The target was a jacalin-type lectin domain-containing protein from Agaricales, with the sequence: MTLVAIRSVQFPNRYVRLDGQGVSTLTGPGGGKVNTQTFIGTYETFILQLNDDKTVSFGSTVFKDVFIRMSAAGVPQGENVTGGGGTVNGQFTARTLERFHIHQKADAPGQYKGVVGIESVESPGRFLRLDGNAGLVNVQGVFKTYEEFEILVVG

The starting design was an 88-residue minibinder: MSRLERMRRAAIDFIEDKMGPAESLTIRYRVERDDAGVERIVFDVRDRADPDDSARFIARLDPDDPDAVDIFFEIGGVTVRVAILPLN

Predicted starting complex, target first:
């Protein structure tokens, strides 16, 4: 079992945080809260689930069977939405909105330095976004600076 | 000690620090070369208590720093750099 933290490149002192309180059953809109933290505590430590289809899911180490969920509603592919959009929260069990493709970003052709985008499987071209100034984790339709992350192996 | 051996030791230290003590792991490795002859070390790591659960790490020299080793972790068919270690 591999444990990871998800660190913002643009805000290198910010980590994705999942509070799965109240998320004990599968619901359409999901629940809980995903936001930011300045340190790696238990809410910022995720079980890295490697799915059979070469996608990944990020499970809470605190809230059993709760995963990061992304809904890209209102965020068109290829479009930069000012301030981001959509909803990033928690869901009981990993279904389609809890599955992601990892996109490696190259500094030059054939050179990669560990910067990744976290793309929705359900909504291609939509990426996890972290705004450290707003304390906000949401969705963007482009893979630019607020959508750049480093995945740290922590356990 | 060769650079390859120093790379291997640095990577194993990292893996054990993150995944657990040596006695709890089975670590197998191989050296691979690309078409340009650039070497990398591929590590397949298994928990002895749950050998069906495995992780793959890769070590190679940092192309920008000859005294650094890049450690990659295989995630969902993609190899992502997760550490840069000093080569001592």
């Amino acid at each position: 079992m591999t444990l990871v933290a998800i660190r913002s490149v643009q805000f290198p002192n910010r980590y994705v945080r999942l509070d799965g309180q109240g998320v004990s059953t599968l619901t359409g809109p999901g629940g809980g809260k995903v936001n930011t933290q300045t340190f790696i505590g238990t809410y910022e430590t995720f079980i890295l689930q490697l799915n059979d289809d070469k996608t990944v899911s990020f499970g809470s180490t605190v809230f059993k069977d709760v995963f990061i969920r992304m809904s890209a509603a209102g965020v068109p592919q290829g479009e930069n939405v000012t301030g981001g959009g959509g909803t990033v929260n928690g869901q009981f069990t990993a279904r389609t909105l809890e599955r992601f493709h990892i996109h490696q970003k190259a500094d030059a052709p054939g050179q990669y330095k560990g910067v990744v985008g976290i793309e929705s499987v359900e909504s291609p071209g939509r990426f996890l976004r972290l705004d450290g100034n707003a304390g906000l984790v949401n969705v963007q339709g482009v893979f630019k600076t607020y959508e750049e992350f480093e995945i740290l192996v922590v356990g | 000690m060769s650079r390859l051996e120093r790379m291997r030791r640095a990577a194993i230290d990292f893996i054990e620090d993150k995944m657990g003590p040596a006695e709890s792991l089975t670590i197998r490795y191989r050296v691979e070369r690309d078409d340009a002859g650039v070497e990398r070390i591929v590590f397949d790591v298994r928990d002895r208590a749950d050998p069906d659960d495995s992780a793959r790490f890769i070590a190679r020299l940092d192309p920008d720093d000859p005294d650094a080793v890049d450690i990659f972790f295989e995630i969902g068919g993609v190899t992502v750099r997760v550490a840069i270690l000093p080569l001592n």

The site consisted largely of hydrophobic side chains on the target's strands, including L48, I102, V116, I151 and V153, bordered by the N-terminus and the loop carrying K113. Binder F73 and I75 (strand 4), V80 and V82 (strand 5) and K18 (helix 1) covered this surface, while polar contacts reached target M1, Q104 and K113.

All structures, and every verdict on whether a substitution helped, hurt or left binding alone, came from computation rather than measurement. Each round made one substitution in the template, meaning the best design so far.

In round 1, R81E on binder strand 5 came out about level with the template in the prediction. The arginine had rested against target K113 and hydrogen-bonded to its backbone. A glutamate might be expected to suit a neighbouring lysine, but the variant could not be placed reliably on the target, so the contacts did not explain the tie. R81 was kept.

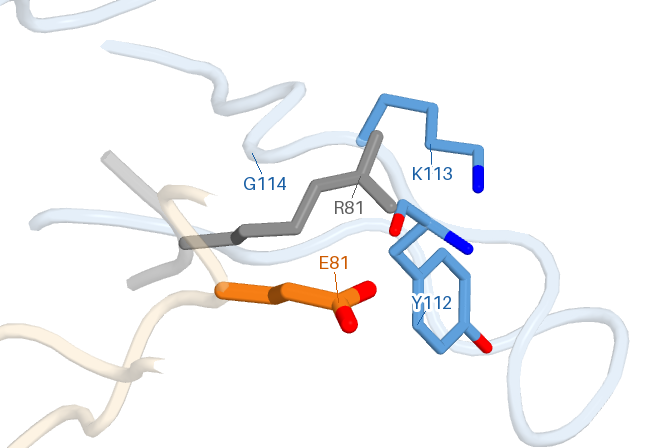
Binder R81E beside target Y112, K113 and G114, with the old side chain in gray, the new one in orange and target residues in blue. Dashes in these pictures mark polar contacts in a single prediction; only those that persist from model to model count as bonds in the text.

Round 2 tried G76R in the binder loop between strands 4 and 5, and the prediction put it behind. The glycine had only grazed target L50, K54 and V56. No dependable binding mode emerged for the arginine variant; its long side chain may have been too much for a turn lying so near the target.

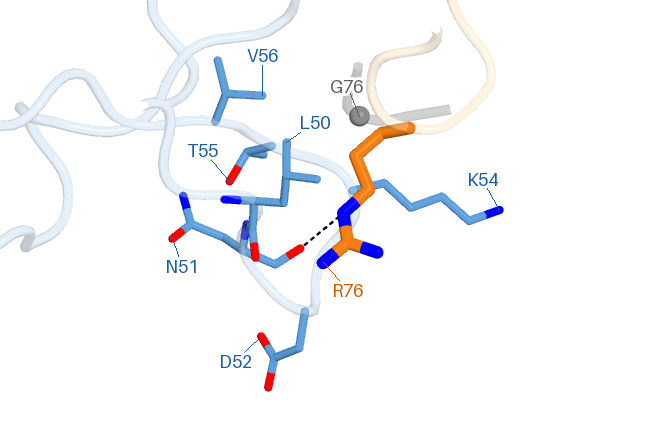
Binder G76R with target L50, N51, D52, K54, T55 and V56.

G76E, in round 3, also came out behind. Glycine's light contact with the target again gave way to an uncertain pose. Since both charges had fared poorly, side-chain size or the loss of glycine's backbone freedom seemed a likelier cause than the sign of the charge.

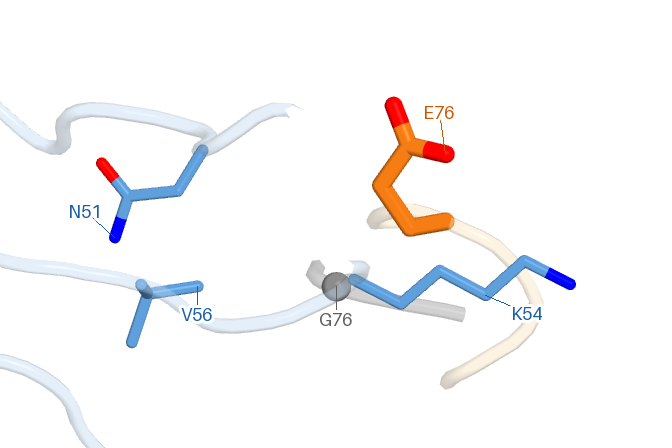
Binder G76E near target N51, K54 and V56.

Round 4 made K18D in binder helix 1, which fell behind in the prediction. The lysine had lain against target V153, a reminder that its methylene chain can serve as a hydrophobic surface. Aspartate is shorter and would plausibly bring a negative charge close to that valine, though the modelled complex was too uncertain to show this.

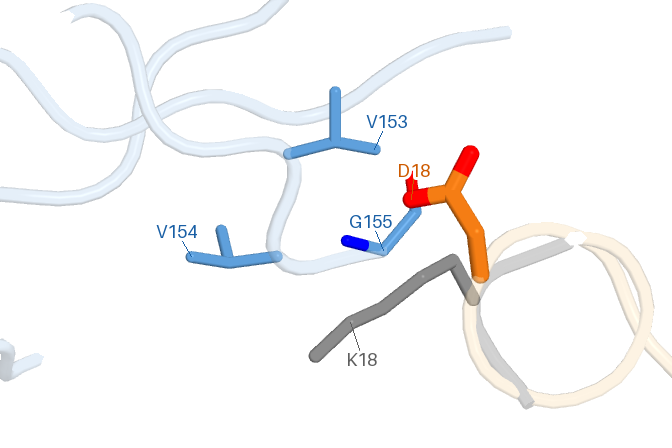
Binder K18D, laid onto the template's pose, with target V153, V154 and G155.

With V80N on strand 5, the round 5 design came out behind the template. The valine had sat against target G114 and V116, and the variant had no well-defined placement. An amide needs hydrogen-bond partners to repay the loss of its water, and this nonpolar patch probably offered few.

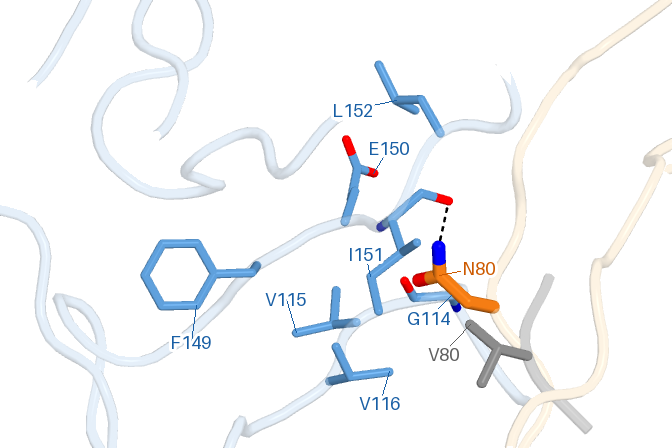
Binder V80N among target residues including G114, V116, F149 and I151.

The prediction placed round 6's V78S, on the same strand, behind as well. The valine had made only light contact with target I102 and Q104, and the serine variant could not be positioned with confidence. Serine has less nonpolar surface and favors strands less, so the cost may have fallen on the binder's own structure as well as the interface.

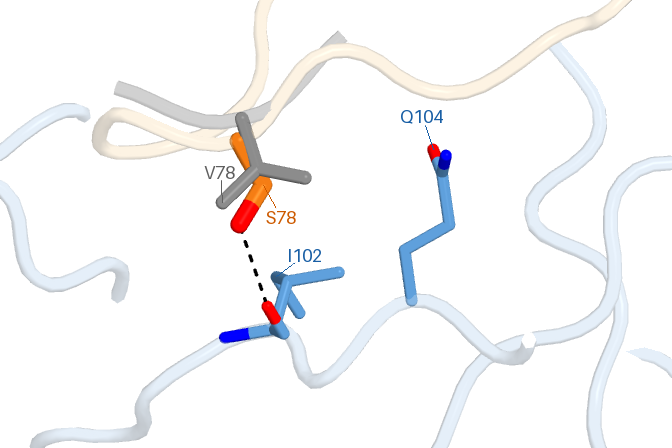
Binder V78S next to target I102 and Q104.

Round 7 introduced F73P on strand 4 and came out behind. The ring had lain across target T2, L48 and V153, and no trustworthy arrangement replaced it. Proline has little reach toward that hydrophobic surface and lacks the backbone NH used in strand pairing; either could have mattered.

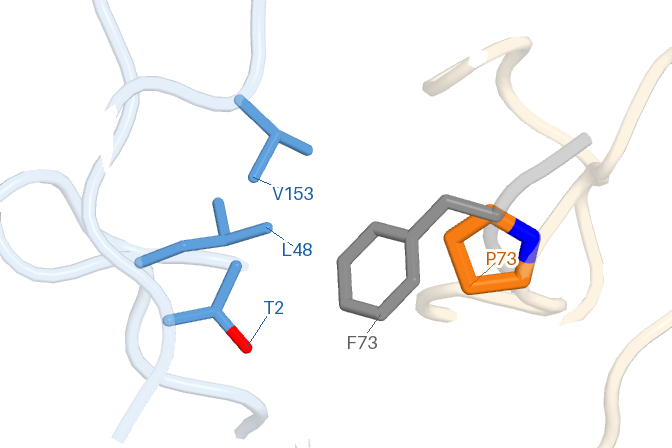
Binder F73P with target T2, L48 and V153.

In round 8, K18N left the design trailing in the prediction. Where lysine had met target V153, asparagine gave no reliable picture of the complex. As a neutral residue had now lost ground alongside aspartate, negative charge could not be the whole story, and lysine's long aliphatic stem or its positive charge probably contributed.

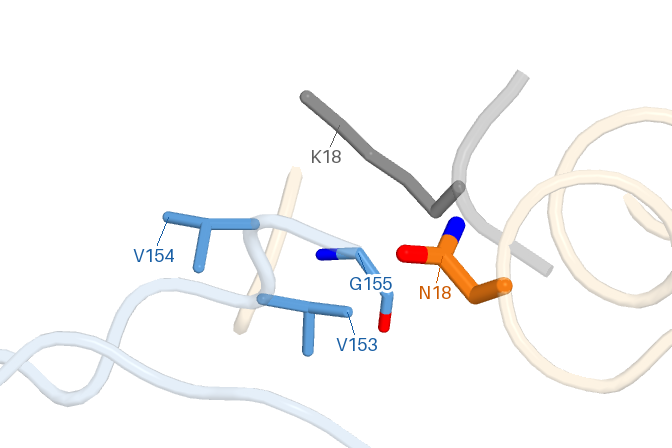
Binder K18N beside target V153, V154 and G155.

Round 9 made T79P on strand 5, which came out far ahead in the prediction and became the template. The threonine had formed a backbone hydrogen bond with target Q104, whereas the proline only brushed Q104 and Y112. These contacts did not explain the gain. One possibility is that proline, by restricting the backbone, held this part of the binder in a shape suited to the site.

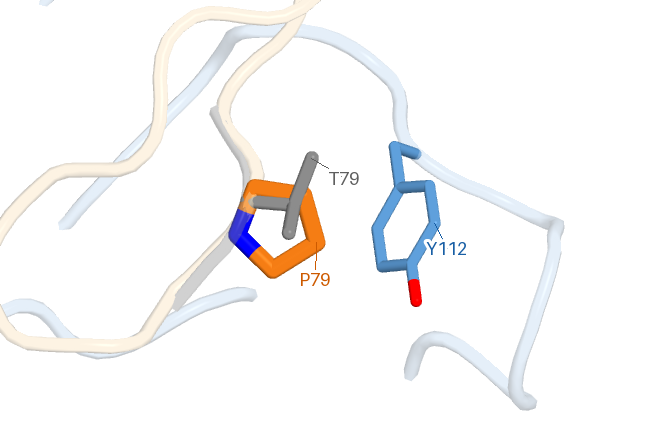
Binder T79P next to target Y112.

G76Q, made in round 10 on the template carrying P79, finished far behind. In place of glycine's faint contacts, the glutamine pressed against target L50 and K54 and hydrogen-bonded to the backbone of T55. Elsewhere, binder V80 lost its contact with target G114. Making room for the larger residue may have shifted the binder, so that new local contacts came at the expense of the overall fit.

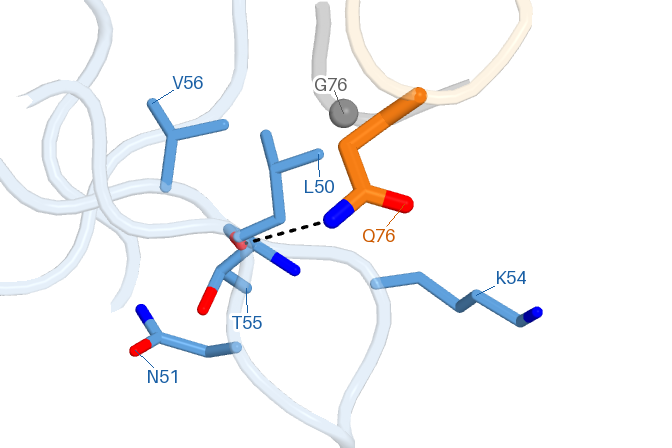
Binder G76Q with target L50, N51, K54, T55 and V56.

Round 11 tested V78P, and the prediction put it behind by a wide margin. In this template the valine sat firmly against target I102 and Q104, while the variant yielded no credible pose. Together with the serine result, this suggested a need for a branched, strand-favoring hydrophobic residue. What proline had done at position 79 did not transfer to its neighbour.

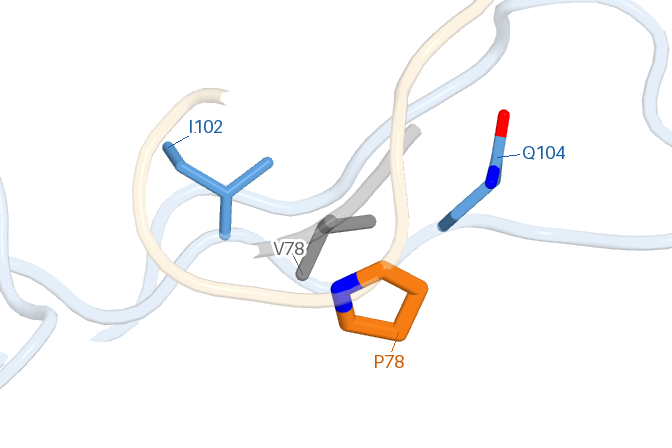
Binder V78P beside target I102 and Q104.

In round 12, G76A came out roughly even with the template, which kept its glycine. The alanine made closer contact with target K54, while binder I75 lost contact with target I102, perhaps an even trade. Tolerance of a methyl group suggested that arginine, glutamate and glutamine had suffered mainly from their size.

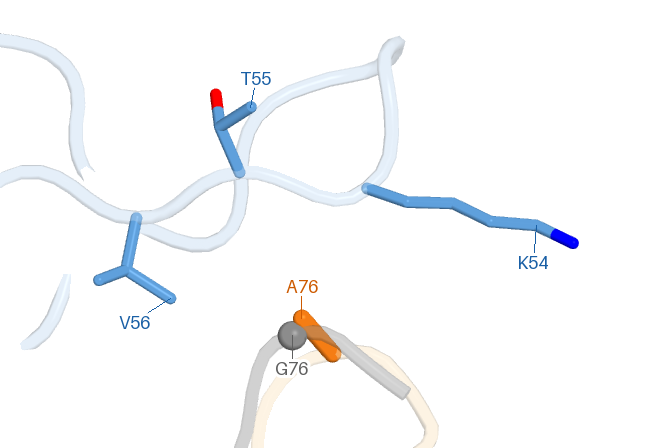
Binder G76A near target K54, T55 and V56.

F73T came out behind in the prediction for round 13. Threonine kept no consistent contact with the target, where the ring had covered T2, L48 and V153. The interface also rearranged: binder F14 met target V153, binder K18 met target V154, and binder R81 formed a salt bridge with target E150, while binder I75 and V80 let go of target I102 and G114, respectively. The additions apparently could not make up for the lost hydrophobic coverage.

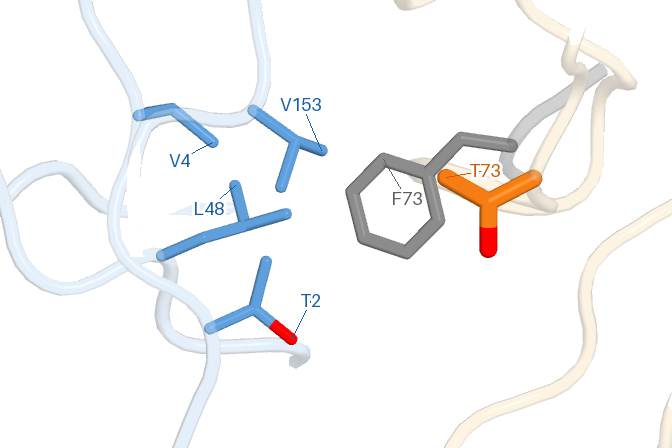
Binder F73T with target T2, V4, L48 and V153.

Round 14 placed S54I in a binder loop, and the design dropped far behind. The serine had just skimmed target L50, and the isoleucine variant had no convincing placement. So slight a contact did not explain so large a loss, though a bulky, branched residue may have crowded or distorted the loop.

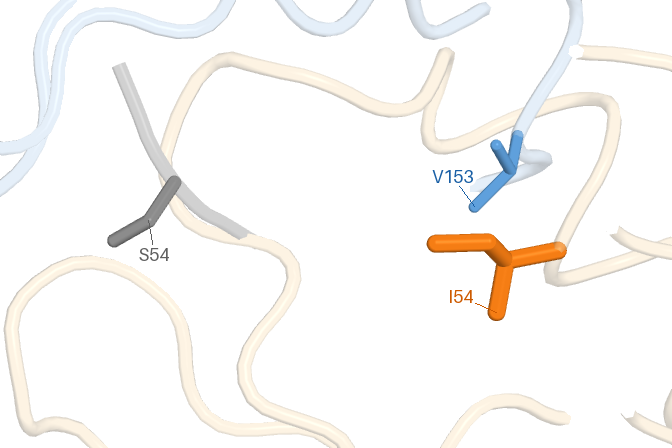
Binder S54I, overlaid on the template's pose, with target V153.

In round 15, K18E came out a long way behind in the prediction. Lysine's contact with target V153 was again replaced by an unresolved binding mode. Glutamate reaches further than aspartate or asparagine, but all three lack lysine's positive charge and full hydrocarbon stem, so the series could not separate those two explanations.

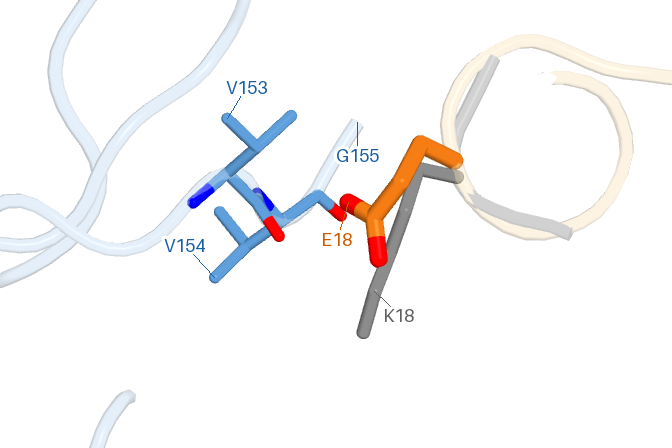
Binder K18E, superimposed on the template's pose, with target V153, V154 and G155.

Round 16 brought D47K on binder strand 2, which moved far ahead in the prediction and joined P79 in the template. The aspartate had made no lasting contact with the target, whereas the lysine hydrogen-bonded to the backbone of target M1. Binder D50 also bonded to that backbone as binder D53 ceased to, and new contacts linked binder M19 to target G155 and binder V80 to target Q104. Lysine's reach and its ability to donate hydrogen bonds probably helped secure the target's N-terminus, although the benefit may have been spread across these adjustments.

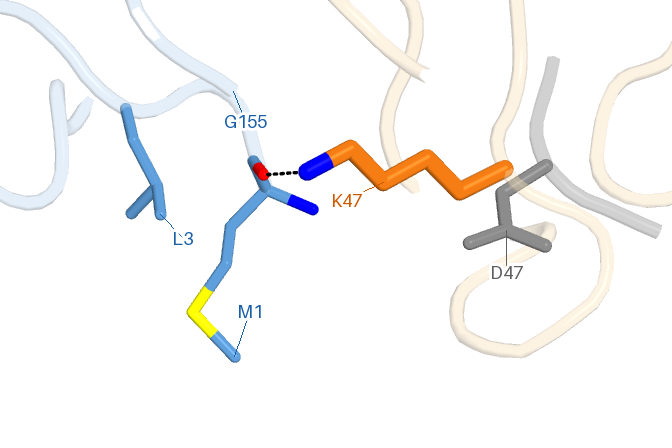
Binder D47K near target M1, L3 and G155.

With F73L, round 17 came out ahead, and the leucine was carried forward. It touched target T2, V4, L48 and V153 only lightly, in contrast to the ring's closer fit, but binder I75 gained contact with target V56 and binder V82 with target V153. A smaller hydrophobic residue may have let its neighbours settle while retaining nonpolar reach that threonine and proline lacked.

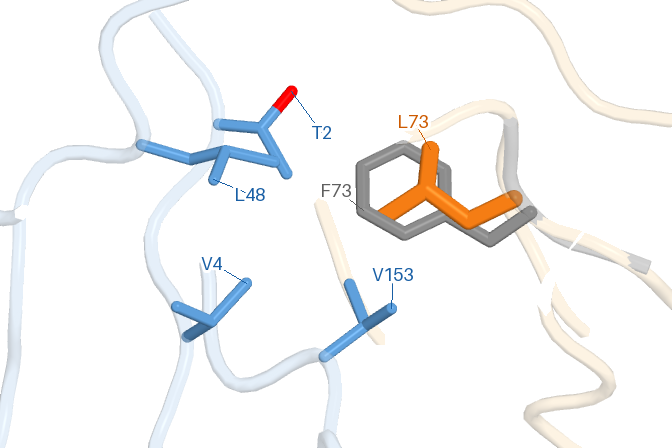
Binder F73L with target T2, V4, L48 and V153.

Round 18 made G76Q in the updated template, and it landed far behind in the prediction. Unlike the lightly touching glycine, glutamine lay against target L50 and K54 and hydrogen-bonded to the backbones of N51 and T55. However, binder K47 and D50 lost their bonds to target M1, binder D53 regained its own, and binder I75 parted from target V56. As in round 10, a larger residue here seemed to disturb the fit elsewhere.

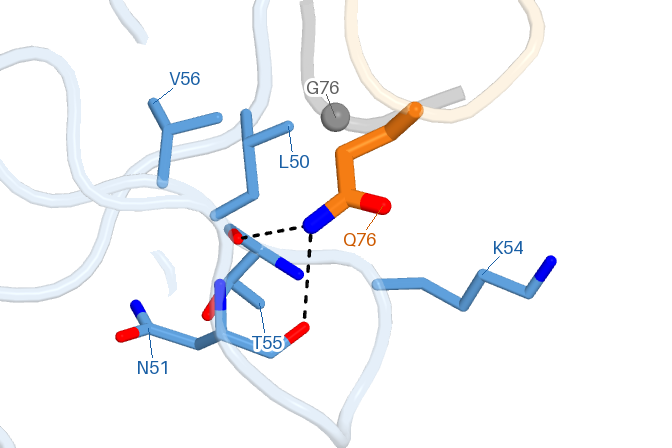
Binder G76Q beside target L50, N51, K54, T55 and V56.

The best design overall came from round 17, combined D47K, F73L and T79P, and stood far ahead of the start in the prediction: MSRLERMRRAAIDFIEDKMGPAESLTIRYRVERDDAGVERIVFDVRKRADPDDSARFIARLDPDDPDAVDIFLEIGGVPVRVAILPLN

Its interface was modelled with confidence. Binder I75 lay against target L48, V56, I102 and I151, while binder K18, F57 and V82 gathered around target V153. Binder P79 and R81 both made backbone hydrogen bonds to target Q104, so proline proved compatible with such a bond in this design. Binder R60, F72 and R81 also reached target G110, Y112 and K113, respectively.

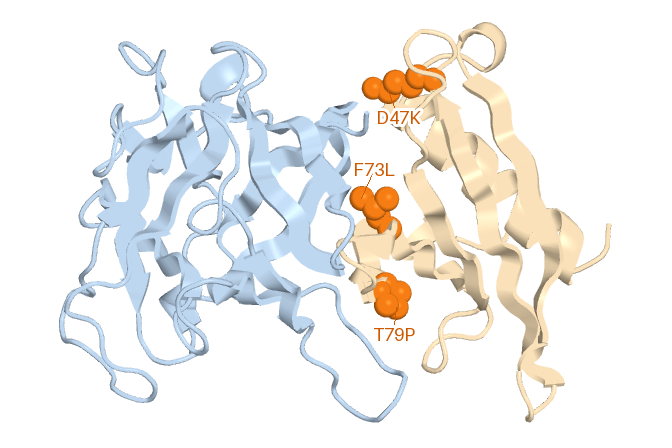
The whole final complex, with the target in pale blue, the binder in pale orange and the side chains that differ from the start as orange spheres.

Taken together, the predictions favored a binder that covered this target's hydrophobic strands with nonpolar side chains and hydrogen-bonded to backbone at its chain ends. At the centre were binder I75 and V82, neither of which was varied, with valines at 78 and 80 and a hydrophobic residue at 73, where leucine was preferred to phenylalanine. Proline was favored at 79, possibly for its shape. Lysine was favored at 18, against target V153, and at 47, within reach of the backbone of target M1.

The predictions also favored keeping binder position 76 as small as glycine or alanine, and retaining serine over isoleucine at 54. They disfavored polar replacements at 73, 78 and 80, proline at 73 or 78, and acidic residues or asparagine at 18. Extra contacts at the substituted position were a poor guide on their own: glutamine at 76 added them and fell far behind, while leucine at 73 touched the target less and came out ahead.